On ThiS, a thiamine biosynthesis protein from Saprospira grandis, this nanobody covers a face made mostly of β-strands and their neighbouring loops. Small and aliphatic side chains lie along the strands, with asparagines and glutamines around them. All structures and binding effects described here come from computer modelling, and none has been measured.

The target sequence, which may be one domain of the protein, is: MLQDSHTYAIKEPPKLLSSMPNAIQIFLNGQAMSCPQNYSLFQLLQQLKKENEGGLALALNQEVIPKALWANTFLKNQDQVLLITATQGG

The starting nanobody is: DVQLVESGGGLVQAGGSLGLSCAASGTISSDNAMGWYRQAPGKQREMVATSNNEGTTYYADSAKGRFTISRDNAKNTVYLQMNSLKPEDTAVYYCNYLPRTGDDDWRPYWGQGTQVTVSS

Residues are numbered sequentially along each chain, without an antibody numbering scheme. Each step mutates the template, meaning the best design so far, and is judged against it.

At the start, the nanobody's three CDR loops gather around target residues I84, A86 and T87, with CDR3 also reaching L56, A57 and V64. Its framework takes part as well: binder Y37, R45 and W110 meet target Q62, and binder D61 makes a backbone-to-backbone hydrogen bond with target G30.

## Step 1: E54V and Y58P

With E54V and Y58P together in CDR2, predicted binding is much weaker. In the template, binder E54 rests against target T87, and binder Y58 lies on target N29 and I84. The variant cannot be placed on the target with confidence. Proline removes the aromatic ring and restricts the backbone, while valine replaces a flexible acid with a short, branched group. Either could be responsible, and both are discarded.

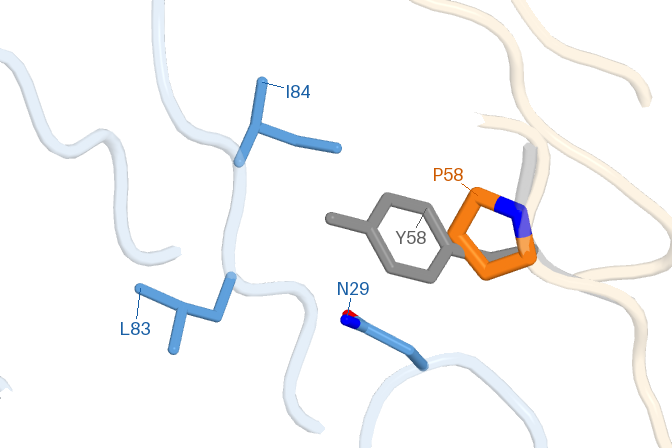
Y58P overlaid on the template's pose near target N29, L83 and I84, with the old side chain gray, the new one orange and target residues blue. In every panel, a dashed line is a polar contact in that particular model; only those that persist from model to model count as bonds in the text.

## Step 2: D31S

The CDR1 mutation D31S makes the nanobody far less likely to bind, by the model. Binder D31 sits against target A86 and T87 and hydrogen-bonds to T87, whereas the serine variant has no reliable pose. Serine can also form hydrogen bonds, but it is shorter and uncharged, so the reach or charge of the carboxylate probably matters here. The template keeps D31.

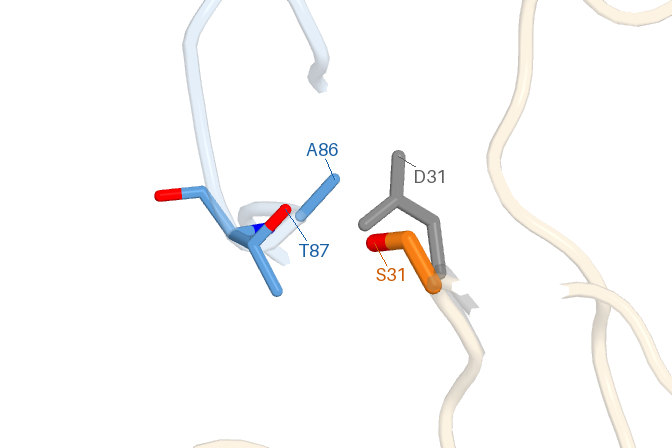
D31S overlaid on the template's pose, beside target A86 and T87.

## Step 3: Y58F and Y59Q

Combining Y58F and Y59Q in CDR2 gives a much poorer predicted binder. Binder Y58 covers target N29 and I84, while binder Y59 only grazes target N29, G30 and Q31. After the change, the model finds no dependable arrangement of the complex. Phenylalanine keeps the ring at 58 and loses only the hydroxyl, but we cannot conclude that the hydroxyl is needed, since the ring at 59 disappears at the same time. Both tyrosines stay.

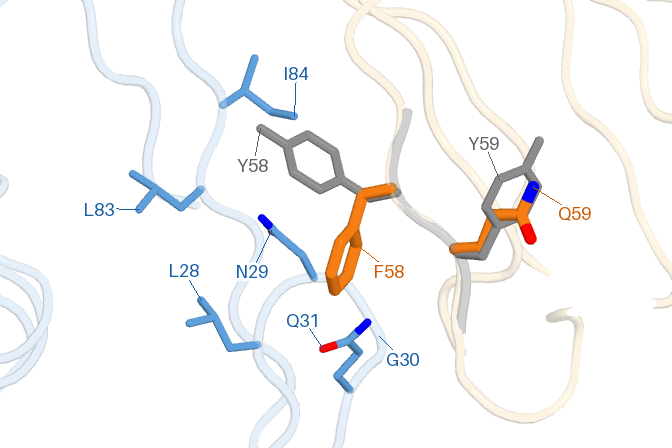
Y58F and Y59Q overlaid on the template's pose, with target L28, N29, G30, Q31, L83 and I84.

## Step 4: R100S

Predicted binding falls sharply with R100S in CDR3. Binder R100 leans on target A86, and with serine no convincing complex forms. Arginine's long aliphatic stem can cover a small side chain such as alanine from a distance that serine cannot span. That lost reach is one possible cause, and a change in the loop's charge or shape is another. R100 is retained.

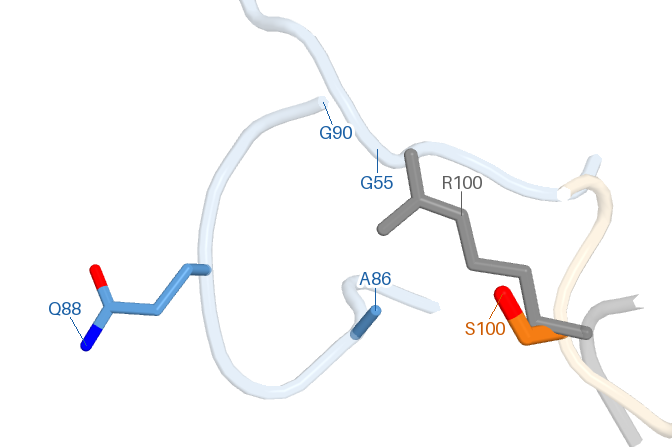
R100S overlaid on the template's pose, near target G55, A86, Q88 and G90.

## Step 5: N53S and P99A

The pair N53S in CDR2 and P99A in CDR3 yields a better predicted binder. Binder N53 only brushes target T87, and none of P99, A99 or S53 contacts the target consistently.

The interface changes elsewhere. Binder M47 gains contact with target L82, binder T50 with target I84, and binder R45 forms a backbone hydrogen bond to target Q62. Meanwhile binder A33 eases off target I84, and binder M47 loses its backbone hydrogen bond to target Q80. Removing a proline may let CDR3 settle differently, but the gain cannot be assigned to either mutation. Both enter the template.

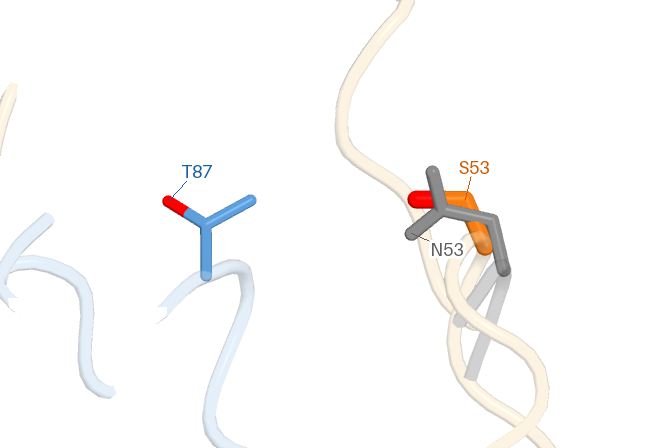
N53S, with target T87 nearby.

## Step 6: A33Y

A33Y in CDR1 leaves the design much less likely to bind, by the model. Binder A33 is in light contact with target I84. The tyrosine instead lies on target P66, A68 and L69, in a different binding pose. A plausible reading is that the original arrangement has room for a methyl group but not a ring, so the new contacts come at the expense of the old fit. Alanine stays.

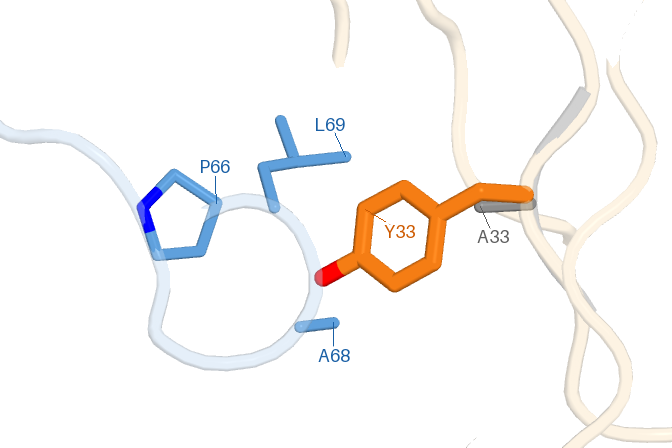
A33Y near target P66, A68 and L69, with the old binder overlaid on the new pose.

## Step 7: W106F

Predicted binding is weaker after W106F in CDR3. Binder W106 covers target L56, A57 and A86 and hydrogen-bonds to the backbone of L56. Phenylalanine touches the same residues but loses the hydrogen bond, having no equivalent of the indole NH. This suggests that the site rewards a large ring that also donates a hydrogen bond, although phenylalanine's smaller surface may add to the cost. The template keeps tryptophan.

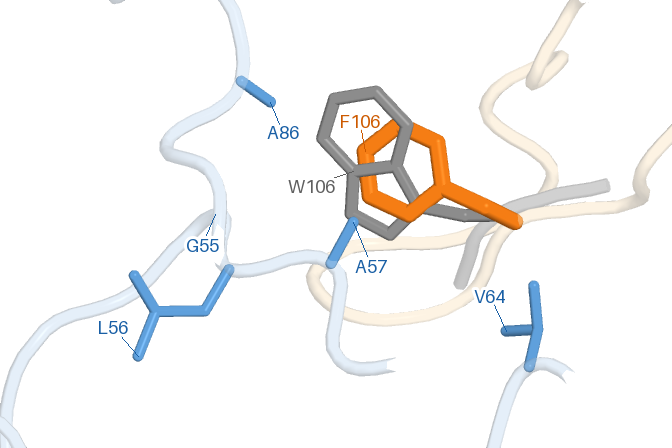
W106F among target G55, L56, A57, V64 and A86.

## Step 8: E54A

E54A in CDR2 produces a far poorer predicted binder. In this template, binder E54 lies against target T87, and trimming it to alanine leaves the pose uncertain. The glutamate may help to steady the nanobody at this edge of the interface, though that contact hardly explains so large an effect. The mutation is not kept.

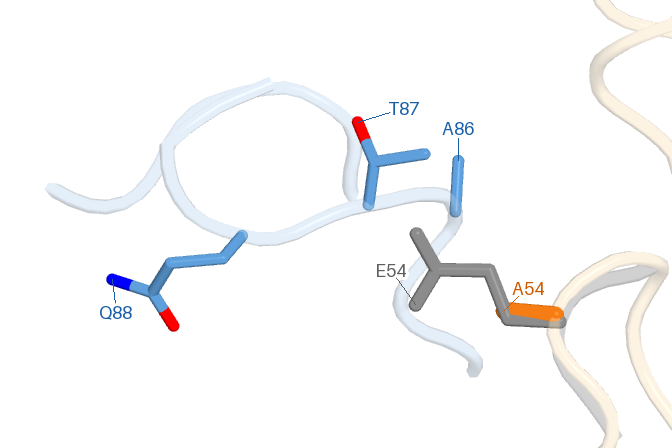
E54A overlaid on the template's pose, beside target A86, T87 and Q88.

## Step 9: Y58V

With Y58V, predicted binding is far weaker. Binder Y58 spans target N29 and I84, and the valine variant has no trustworthy pose. This time position 58 changes alone, so the loss can be traced to it. Valine is hydrophobic, but it probably lacks the length and flat face needed to cover both the amide of N29 and the hydrocarbon of I84. Y58 remains.

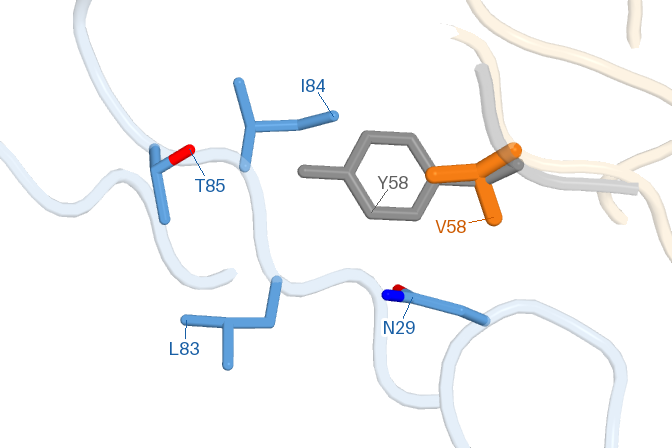
Y58V with target N29, L83, I84 and T85.

## Step 10: I28L

I28L in CDR1 leaves predicted binding about the same. Neither residue holds a contact with the target, so exchanging these similar side chains has little to act on. Binder T50 does lose its contact with target I84, evidently at little cost. The template is unchanged.

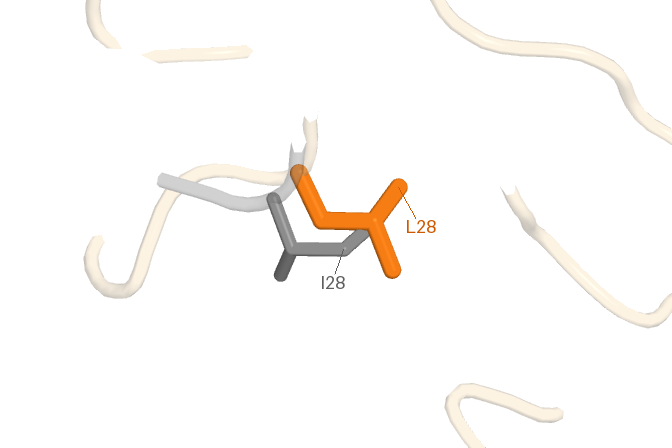
I28L, with no target residue close enough to be drawn.

## Step 11: N52T

The CDR2 mutation N52T makes the nanobody more likely to bind, by the model. Binder N52 hydrogen-bonds to the backbone of target T85, and threonine exchanges that bond for packing against target I84. Its methyl group suits an isoleucine, and a hydrogen bond may add little when water could satisfy the same groups.

The framework contacts shift too. Binder M47 regains its backbone hydrogen bond to target Q80 but leaves target L82, binder T50 comes off target I84, and binder R45 loses its backbone bond to target Q62. The benefit may therefore include a small reseating of the nanobody. T52 joins the template.

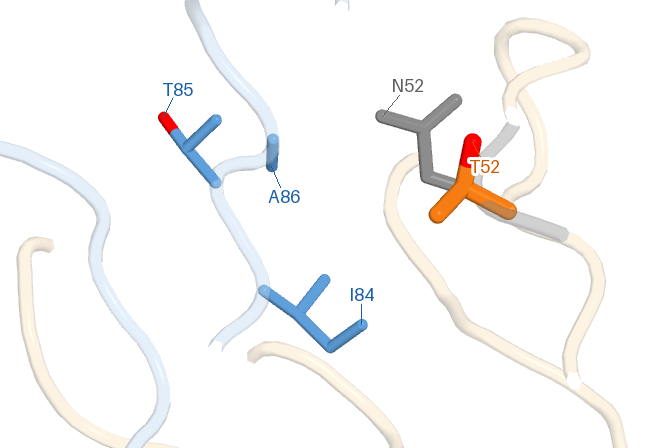
N52T beside target I84, T85 and A86.

## Step 12: Y59G and W106N

Y59G in CDR2 and W106N in CDR3 together weaken predicted binding greatly. Binder Y59 just reaches target N29 and G30. Binder W106 now covers target L56, A57, I84 and A86, and still hydrogen-bonds to the L56 backbone. The variant has no well-defined pose. Asparagine can donate a hydrogen bond but cannot replace the indole's surface, and glycine may loosen the backbone next to binder Y58. Step 7 makes the tryptophan a likely contributor, but the effects are not separated here. Neither mutation is kept.

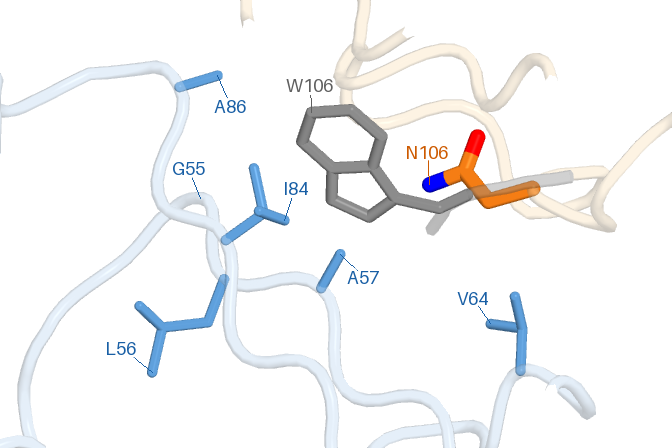
W106N overlaid on the template's pose, among target G55, L56, A57, V64, I84 and A86.

## Step 13: Y58R

The Y58R variant is a much poorer predicted binder. Tyrosine's contacts with target N29 and I84 give way to a complex the model cannot place securely. Arginine has the length that valine lacks, but it is flexible and brings a charge next to I84. Together, the two results suggest a need for a broad, rigid, uncharged side chain. Tyrosine stays in the template.

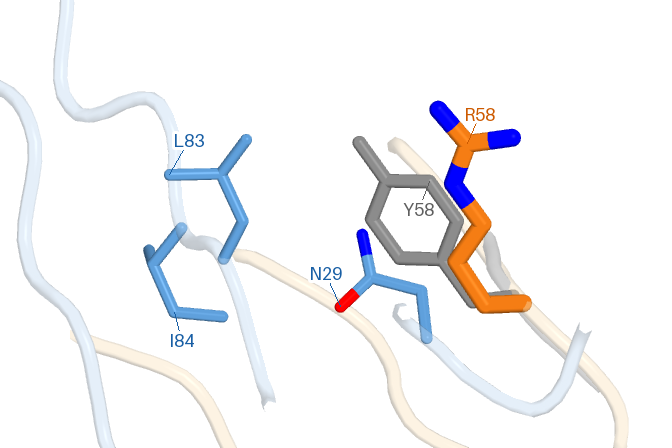
Y58R near target N29, L83 and I84.

## Step 14: L98V

After L98V in CDR3, the design is far less likely to bind, by the model. Binder L98 only skims target V64 and L82, yet the valine variant has no reliable pose. Such light contacts do not explain the drop. Leucine may fill space beneath CDR3 or support the loop's shape in a way that the shorter, β-branched valine cannot. L98 is retained.

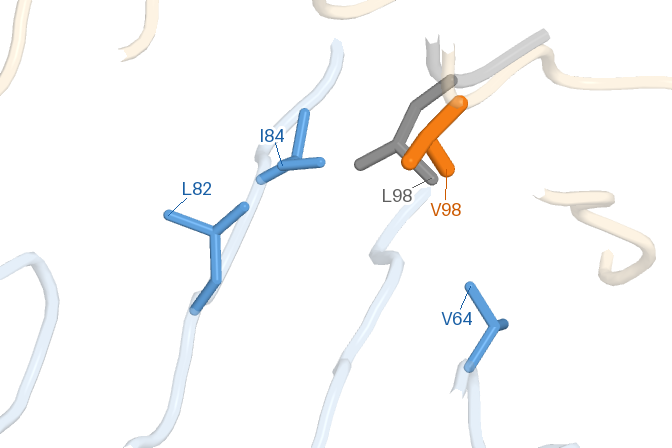
L98V with target V64, L82 and I84.

## Step 15: P108M

Predicted binding is stronger with P108M in CDR3. Binder P108 touches target V64, and methionine keeps that contact while extending to target Q62. Binder L98 also comes to rest on target I84. A long, flexible, nonpolar side chain can plausibly follow this surface better than proline's compact ring, and freeing the backbone may help its neighbours settle. M108 is carried forward.

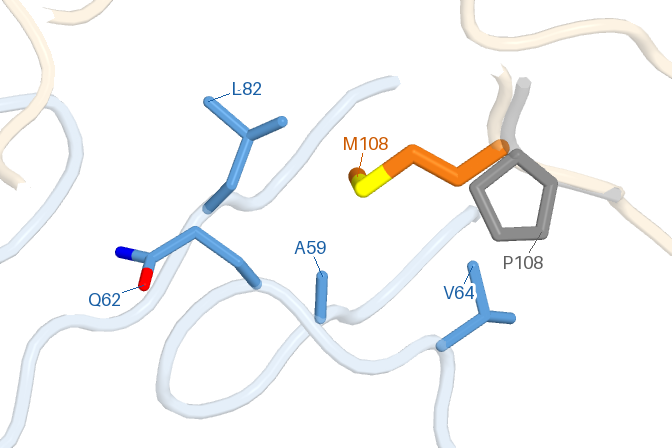
P108M among target A59, Q62, V64 and L82.

## Step 16: E54A

On the present template, E54A makes little difference to predicted binding. Binder E54 now has only glancing contact with target A86 and G90, and alanine has no lasting contact at all. The same mutation is very costly in step 8, where the glutamate lies against target T87. Since then N52T and P108M have been added, and the interface seems to rely less on position 54. A mutation's effect can thus depend on the template that receives it. With no gain, E54 stays.

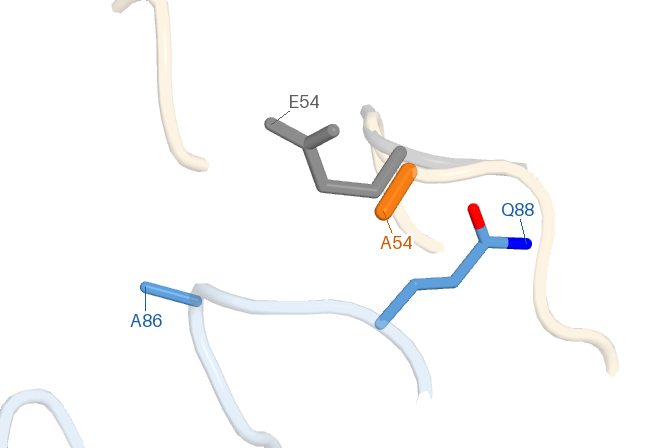
E54A near target A86 and Q88.

## The resulting design

The best design is the template from step 15, carrying N52T, N53S, P99A and P108M. It is a far better predicted binder than the starting nanobody, and its interface is modelled with confidence.

Its sequence is: DVQLVESGGGLVQAGGSLGLSCAASGTISSDNAMGWYRQAPGKQREMVATSTSEGTTYYADSAKGRFTISRDNAKNTVYLQMNSLKPEDTAVYYCNYLARTGDDDWRMYWGQGTQVTVSS

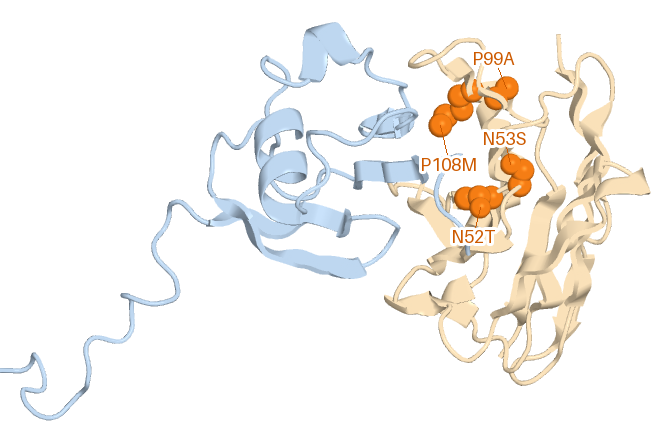
The whole final complex, with the target pale blue, the binder pale orange and the side chains that differ from the start as orange spheres.

## What the target asks of a binder

The predictions favor close, largely nonpolar packing around target I84, supplied by binder A33, T52, Y58 and L98. They favor a small residue at 33, threonine over asparagine at 52, tyrosine at 58 to reach target N29 as well, and leucine over valine at 98. Binder W106 suits target L56, A57 and A86, combining a broad ring with a hydrogen bond to the backbone. At 108, methionine is favored over proline and covers target V64 and Q62, the latter shared with binder Y37 and W110.

Polar contacts complete the modelled interface, though no step tests them directly. Binder Q44 hydrogen-bonds to target N61 and Q80, binder D61 to the backbone of target G30 and A32, and binder D104 forms a salt bridge with target K67.

The predictions argue against bulk at binder position 33, valine or arginine at 58, a smaller ring at 106, and serine in place of D31 or R100, although those last two are tested only on the starting design. Binder position 54 tolerates alanine in the final template but not in an earlier one, so it is best judged afresh whenever the interface shifts.